The target was a FabZ family 3-hydroxyacyl-ACP dehydratase from Streptococcus.

Target sequence: MDKISMIDNIIYLDTHRIITERRLTMSEDVFGDHFPLFPVLPGVLLLEMISQSLTLFLASFQFPNFFELNFEKVKFQNYARPGDCLKAEIVLKKETIKEYTFSADIKTDTKSIAKIKKIKIIKKGY

Starting nanobody, numbered sequentially along the chain: QVQLQESGGGLVQPGGSLRLSCAASGTTLSGHLVGWYRQAPGKERELVASIGRGDRTAYAESVEGRFTISRDNVKNTLYLQMNSLKPEDTAMYYCRDFNTNSWGQGTQVTVSS

Predicted complex (target, then binder):
Amino acid sequence: MDKISMIDNIIYLDTHRIITERRLTMSEDVFGDHFPLFPVLPGVLLLEMISQSLTLFLASFQFPNFFELNFEKVKFQNYARPGDCLKAEIVLKKETIKEYTFSADIKTDTKSIAKIKKIKIIKKGY
Amino acid sequence: QVQLQESGGGLVQPGGSLRLSCAASGTTLSGHLVGWYRQAPGKERELVASIGRGDRTAYAESVEGRFTISRDNVKNTLYLQMNSLKPEDTAMYYCRDFNTNSWGQGTQVTVSS
Repeated sequence: MDKISMIDNIIYLDTHRIITERRLTMSEDVFGDHFPLFPVLPGVLLLEMISQSLTLFLASFQFPNFFELNFEKVKFQNYARPGDCLKAEIVLKKETIKEYTFSADIKTDTKSIAKIKKIKIIKKGY
Repeated sequence: QVQLQESGGGLVQPGGSLRLSCAASGTTLSGHLVGWYRQAPGKERELVASIGRGDRTAYAESVEGRFTISRDNVKNTLYLQMNSLKPEDTAMYYCRDFNTNSWGQGTQVTVSS
């Protein structure tokens, strides 16, 4: 079984962007067996959701799977909690021979969770 | 070798129904992120419906309420039930397994009077 642990489904995909979703439950995958008094999704898992979404995007257009990610100016706006349904929208901003540049936004129906103005992916083997 | 084979397409009148099937071999669809795309002549391929972890589904706005994606893990087959078909649903329909980056060859759906 492949490890798509931070993505439940793909809502939208074209040549310029991908939108994925992840429903946060009291599951063992993100919060463990016991509920702490104030469970929140760690920011590193929000970045992992973006990384997995970019992998799906690039694989959809037959790009290599081995990329180096560089996140710039990450802003965490609100906590992601059990019961939230996260939507990550990732938009291709620029493509050069050596790299891709994306922006990303993770939000729920009611709140903005994280914004990243610039994500650089360096093409492996270049 | 992963293979995906679509079937169930055809000619149907507006308001009619079709059920598409996508039989998989060389991989299991259980737990995979899989979906249906369509491509009309001269248009970009678009994601129509997807089913992923925990059998959660998503649909393009143009088909929501009319199409239902499902899978049968015993038969290793993905389905798309298409109801209330419209002429703008005319397209070649493809299944895709995102986990293996595999595509089927497509099945034609034509909706016309």

Every structure and outcome described here was computed, and none was measured in a laboratory.

The first edit, G54R in the binder's CDR2, was expected to raise affinity for the target greatly. Gly54 had made no steady contact. Arginine in its place formed a salt bridge with the target's Asp8 and a hydrogen bond to the backbone of Arg23, although it also lay near the like charge of Arg22. A long side chain ending in a guanidinium group can serve a carboxylate and a backbone carbonyl at once, and these gains apparently outweighed any repulsion. Nearby, the binder's Gly52 gained a backbone hydrogen bond to Asn9 and its Arg53 came to rest against Ser5, while its Leu33 lost touch with Asn9 and its Leu47 with Ile10. This mutant became the working design.

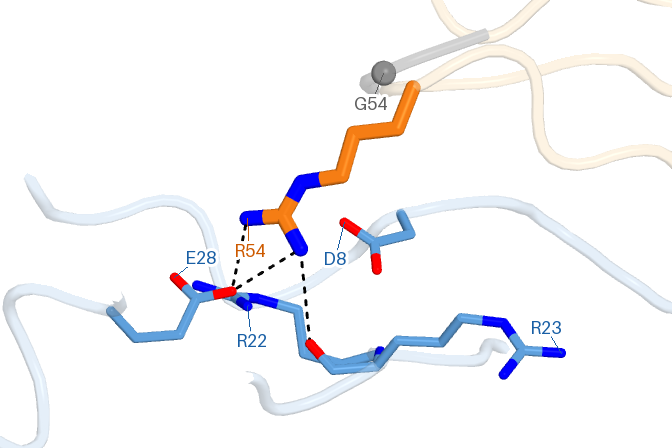
G54R is shown with target residues Asp8, Arg22, Arg23 and Glu28, with the old residue in gray, the new side chain in orange and the target's residues in blue. Each close-up shows one of several predicted models, with close polar atoms joined by dashes; the description keeps to bonds found in a majority of the models.

When G31Y and L33I were modeled together in CDR1, the complex was stabilized. Neither glycine nor tyrosine at position 31 held a steady contact. At position 33, leucine had rested only on the target's Ile10, whereas isoleucine lay along Ile7, Asp8, Asn9 and Ile10. Isoleucine branches closer to the backbone, a shape that may fit better against this stretch of the target. The contacts pointed to L33I, but the edits were not separated, so neither could be given the credit. Both were carried into the working design, in which Arg54 also formed a salt bridge with the target's Glu28.

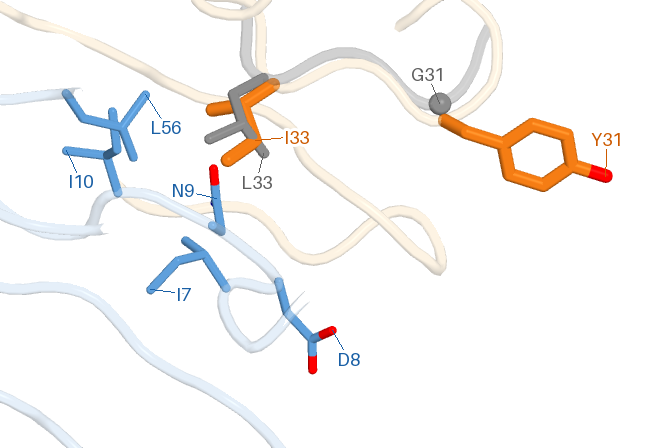
L33I and G31Y are shown with target residues Ile7, Asp8, Asn9, Ile10 and Leu56.

With R53K and R54L in place in CDR2, the binder was predicted to underperform the working design. Lys53 kept the backbone-to-backbone hydrogen bond with the target's Asp8, still lay against that residue and formed a hydrogen bond to Ser5, but it lacked the salt bridge that Arg53 had made with Asp8. Leu54 found no steady partner, giving up the bridges to Asp8 and Glu28 and the bond to the Arg23 backbone. Asp8 thus lost its charge pairing at both positions, a plausible cause of the decline. Neither edit was kept.

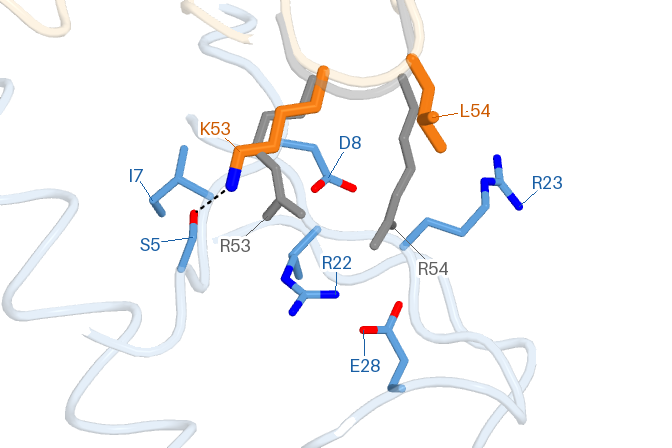
R53K and R54L are shown with target residues Ser5, Ile7, Asp8, Arg22, Arg23 and Glu28.

The pair R54L and R56K, also in CDR2, was expected to lower affinity sharply. Leu54 only grazed the target's Asp8, and a hydrocarbon side chain could replace none of arginine's polar bonds. Lys56 behaved much as Arg56 had, keeping a backbone hydrogen bond to Asn9 and a salt bridge with Glu21 while remaining near the positive Arg23. In CDR3, the binder's Phe98 gained contact with Leu56, and its Asn101 lost a hydrogen bond to the backbone of Ala59. The clearest loss was at position 54, though the lysine may have contributed. The working design stood.

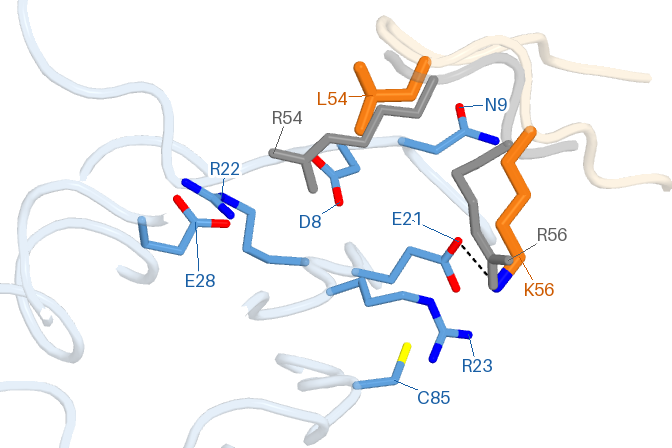
R56K and R54L are shown with target residues Asp8, Asn9, Glu21, Arg22, Arg23, Glu28 and Cys85.

Modeling N101L in CDR3 destabilized the complex, and the edit was dropped. The binder's Asn101 had hydrogen-bonded to the backbone of Ala59, a helical residue of the target. Leucine could lean on that alanine but had no polar group with which to bond, and the binder's Arg96 also lost its hydrogen bond to the neighboring Ser60. This edge of the interface seemed better served by hydrogen bonds than by a small hydrophobic contact.

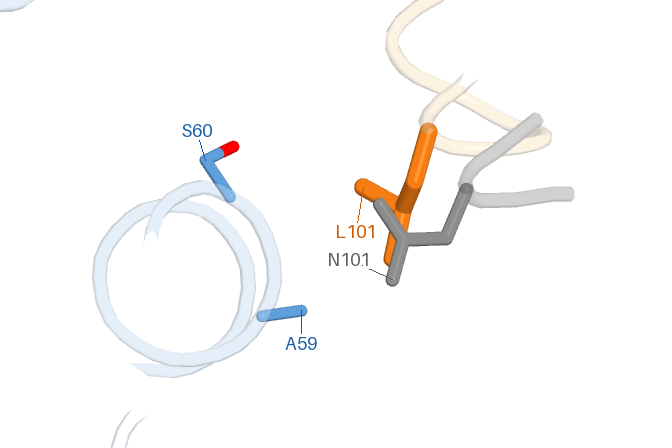
N101L is shown with target residues Ala59 and Ser60.

Carrying T57N in CDR2, the binder was predicted to fall short of the working design. Threonine and asparagine alike only brushed the target's Asn9, so the contacts did not explain the result. The β-branched threonine may help hold the binder's own strand in shape, and it was retained.

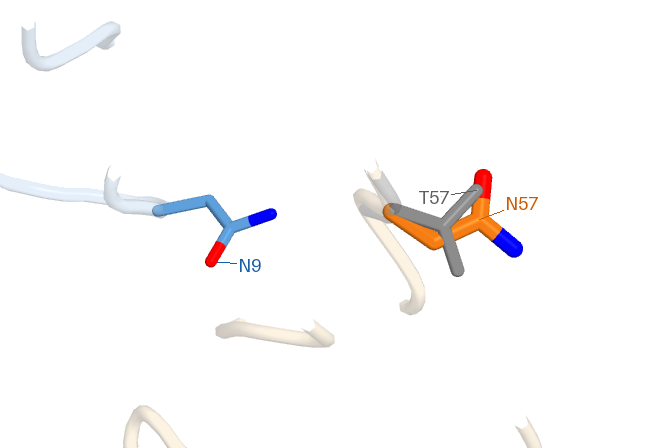
T57N is shown with target residue Asn9.

F98Y in CDR3 was expected to weaken binding greatly. Phe98 had sat against the target's Ile10 and Leu13, a hydrophobic patch well suited to a plain aromatic ring. Tyrosine kept Ile10 but exchanged Leu13 for Leu56, and its hydroxyl found no hydrogen-bond partner. The binder's Leu47 gained contact with Tyr12 and its Arg96 settled against Ser60, but Asn101 lost its bond to Ala59. The added hydroxyl seemed enough to shift the ring and disturb the loop around it. Phenylalanine stayed.

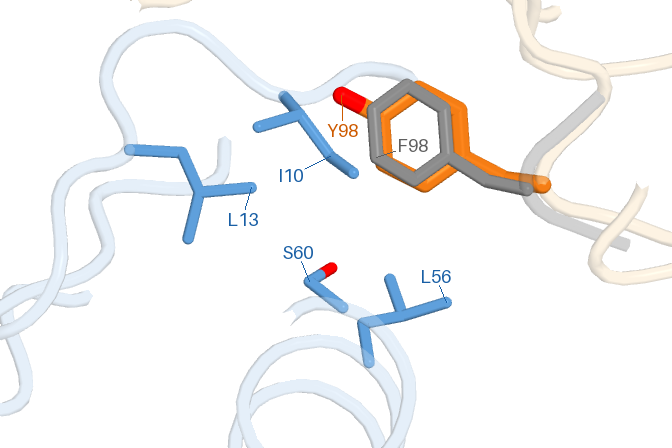
F98Y is shown with target residues Ile10, Leu13, Leu56 and Ser60.

When S50D was modeled in CDR2, the complex was severely destabilized. Ser50 had hydrogen-bonded to the target's Asn9 and to the backbone of Ile10. The mutant could not be placed on the target with confidence, so its contacts were unknown. Aspartate is larger than serine, is charged and cannot ordinarily donate a hydrogen bond, which probably made it a poor fit so close to the target's strand. It was not adopted.

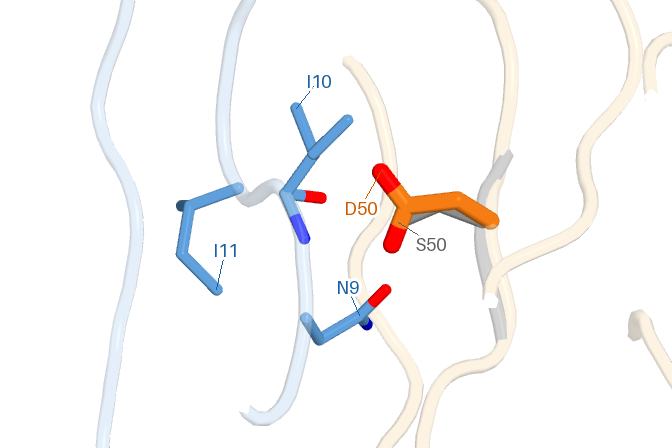
S50D is shown laid onto the earlier design's pose, with target residues Asn9, Ile10 and Ile11.

With I33L and R54G restoring two starting residues, the binder was predicted to perform far below the working design. Leu33 touched the target's Asn9 and Ile10 but not Ile7 or Asp8, and Gly54 again had no steady contact. The binder's Gly52 lost its bond to Asn9, its Arg56 exchanged the Glu21 salt bridge for contact with Arg23, and its Phe98 moved from Leu13 to Leu56, while Arg96 came against Ser60. Tyr31 was still present and evidently could not make up for these reversions, which were both discarded.

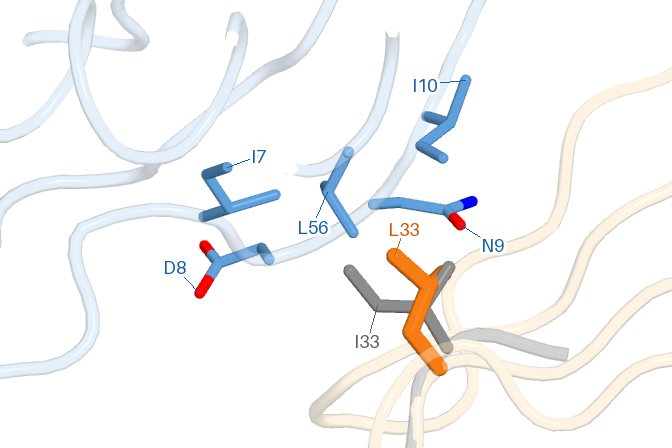
I33L is shown with target residues Ile7, Asp8, Asn9, Ile10 and Leu56.

Together, R54K and A58W in CDR2 were expected to reduce affinity by a wide margin. Lys54 preserved the positive charge yet held no steady contact, suggesting that arginine's reach and broad hydrogen-bonding head mattered as well. Trp58 lay against the target's Ile11, as the much smaller alanine had, without finding another partner. The binder's Leu47 gained contact with Ile11, Ser50 a backbone bond to Asn9 and Arg56 contact with Asp8, but Ile33 drew away from Ile7 and Asp8, and Gly52 lost its bond to Asn9. Either edit could have caused this rearrangement, and neither was kept.

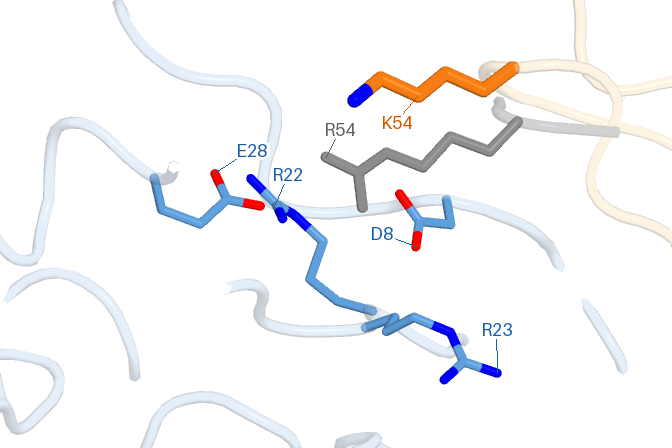
R54K is shown with target residues Asp8, Arg22, Arg23 and Glu28.

Once F98L was modeled in CDR3, the complex was less stable. Like tyrosine, leucine contacted the target's Ile10 and Leu56 and missed Leu13. The binder's framework made new contacts, Glu44 with Thr15 and Leu47 with Ile10 and Tyr12, but Ile33 left Ile10, and the hydrogen bonds from Gly52 to Asn9 and from Asn101 to Ala59 disappeared. Leucine cost less than tyrosine had, yet hydrophobicity alone apparently did not seat the binder as phenylalanine did. The working design was unchanged.

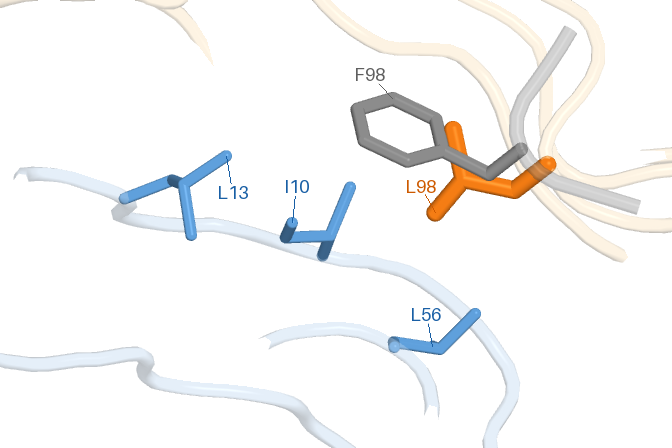
F98L is shown with target residues Ile10, Leu13 and Leu56.

With R56K alone, the binder was predicted to trail the working design. Lys56 kept the backbone hydrogen bond to the target's Asn9 and stayed near Arg23, but here it made no salt bridge with Glu21. Since lysine had formed that bridge in the earlier double mutant, it may simply hold the glutamate less reliably than arginine does. The decline was also smaller than in that mutant, implying that R54L had added a cost of its own. Arg56 was retained.

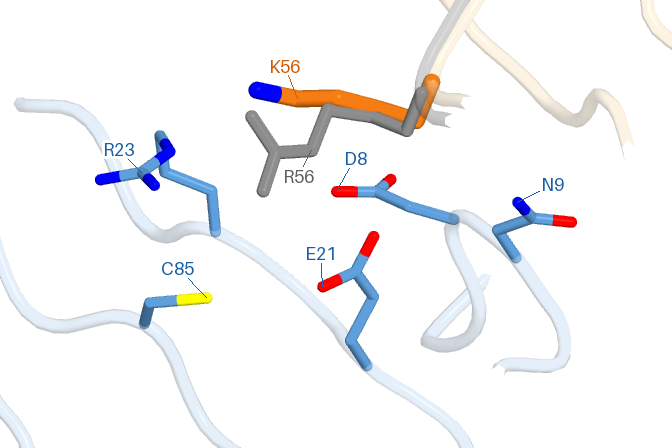
R56K is shown with target residues Asp8, Asn9, Glu21, Arg23 and Cys85.

G52S in CDR2 was expected to lower affinity drastically, and it was set aside. Gly52 had approached the target's Asn9 closely enough to bond through its backbone, whereas the serine mutant gave no reliable binding arrangement. There may be no room for even a small side chain here, or the loop may need a backbone conformation that only glycine adopts easily.

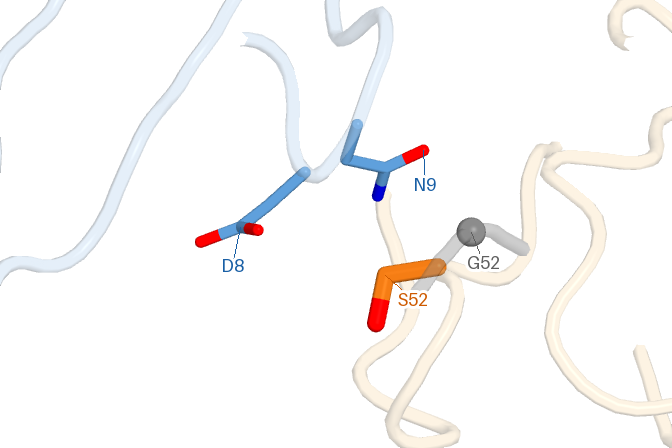
G52S is shown with target residues Asp8 and Asn9.

When I33K in CDR1 and N101M in CDR3 were modeled together, the complex was strongly destabilized. Its geometry was too uncertain for contacts to be read. Lysine put a charge where isoleucine had fitted along the target's Ile7 through Ile10, and methionine removed the amide that had bonded to Ala59. Both were plausible liabilities, but their shares could not be separated, and both edits were abandoned.

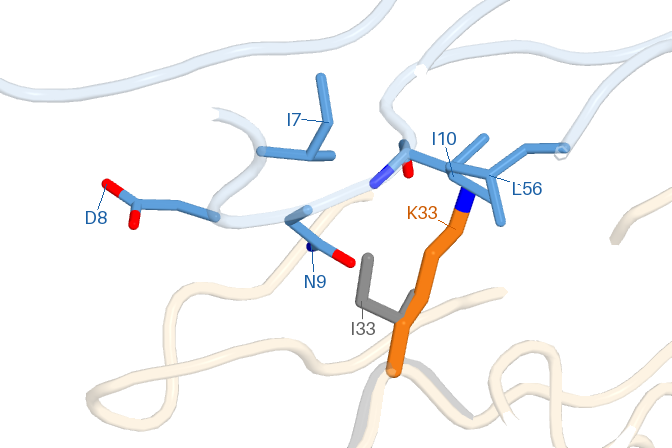
I33K is shown laid onto the earlier design's pose, with target residues Ile7, Asp8, Asn9, Ile10 and Leu56.

Bearing F98W in CDR3, the binder was predicted to fare far worse than the working design. Tryptophan kept the contacts with the target's Ile10 and Leu13, added Leu56 and hydrogen-bonded to Ser60, against which the binder's Arg96 also settled. These gains did not account for the outcome. The one visible loss was the bond from Asn101 to Ala59, which had also vanished with tyrosine and leucine at position 98. Phenylalanine may therefore have the shape that lets the rest of CDR3 sit well, and it remained in place.

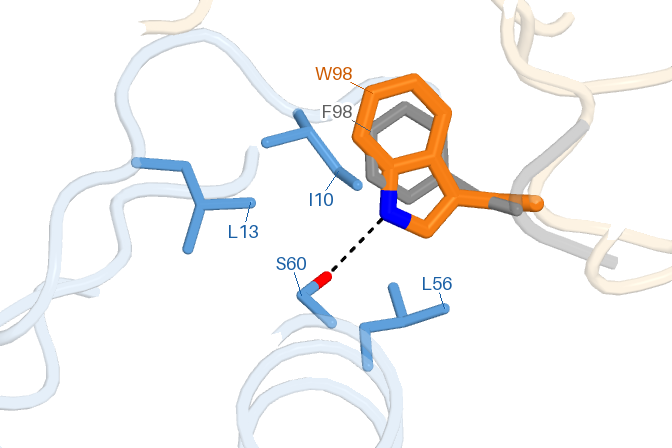
F98W is shown with target residues Ile10, Leu13, Leu56 and Ser60.

G52D in CDR2 was expected to cause a steep fall in affinity. As with serine, no dependable placement on the target emerged, leaving no evidence for the backbone bond that glycine had made to the target's Asn9. A negative charge near Asp8 could be unfavorable, but neutral serine had also fared badly, so the simpler inference was that this position needs glycine. The edit was not carried forward.

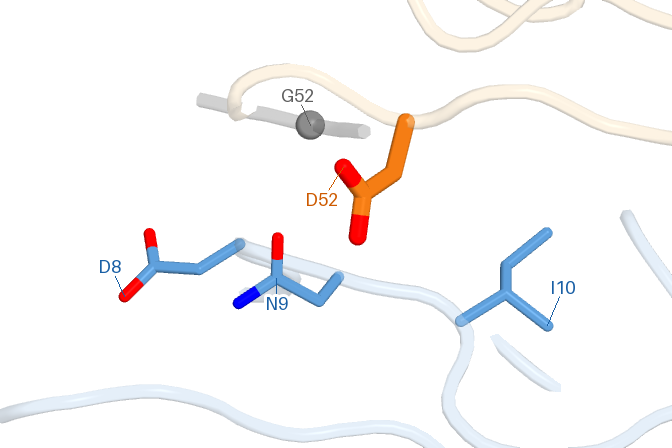
G52D is shown with target residues Asp8, Asn9 and Ile10.

When S50Y was modeled in CDR2, the complex lost much of its stability, and this edit too was left out. The mutant's position on the target could not be established. Tyrosine has a hydroxyl, as serine does, but carries it beyond a bulky ring, probably too far out to reproduce the bonds to the target's Asn9 and Ile10. Taken with the aspartate mutant, this suggested a tight site suited to a small, neutral, polar residue.

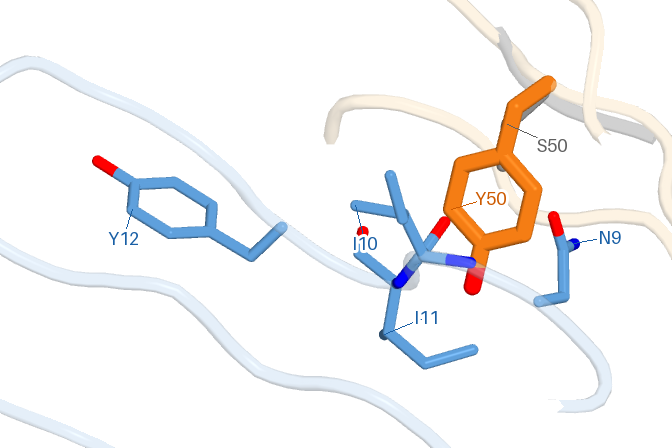
S50Y is shown laid onto the earlier design's pose, with target residues Asn9, Ile10, Ile11 and Tyr12.

The best design overall carried G31Y, L33I and G54R. It was predicted to bind far better than the starting nanobody, and its interface was modeled with confidence.

Final sequence: QVQLQESGGGLVQPGGSLRLSCAASGTTLSYHIVGWYRQAPGKERELVASIGRRDRTAYAESVEGRFTISRDNVKNTLYLQMNSLKPEDTAMYYCRDFNTNSWGQGTQVTVSS

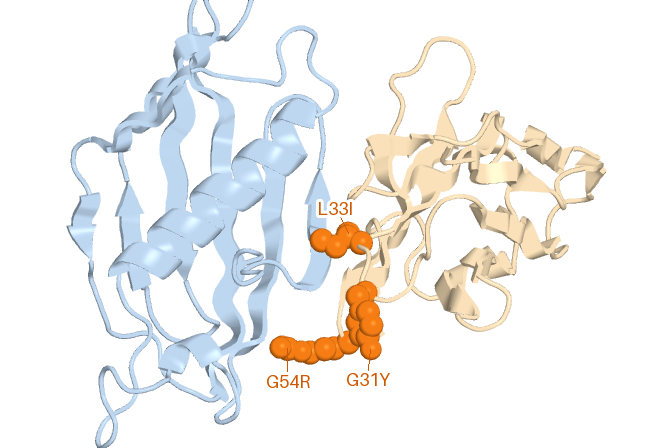
The whole final complex is shown with the target in pale blue, the binder in pale orange and the side chains that differ from the start as orange spheres.

The predictions favored a binder that closely followed the target's strand from Asp8 to Ile11. On the binder, that meant a small hydroxyl side chain at position 50 and glycine at 52 for hydrogen bonding, with isoleucine at 33 and alanine at 58 lying alongside, though the latter two were only changed together with other residues. They favored arginine at 54 to pair with the target's Asp8 and Glu28, supported by arginines at 53 for Asp8 and at 56 for Glu21, despite the target's own arginines nearby. In CDR3, they favored phenylalanine at 98 against Ile10 and Leu13, and asparagine at 101 bonding to the Ala59 backbone, next to the bond from Arg96 to Ser60. Threonine was preferred to asparagine at 57, and the part played by Tyr31 remained unclear. The changes to avoid were added bulk or charge at 50 and 52, lysine or leucine in place of the CDR2 arginines, a hydrophobic residue at 101, and a larger, smaller or more polar substitute for Phe98, even one that made more contacts.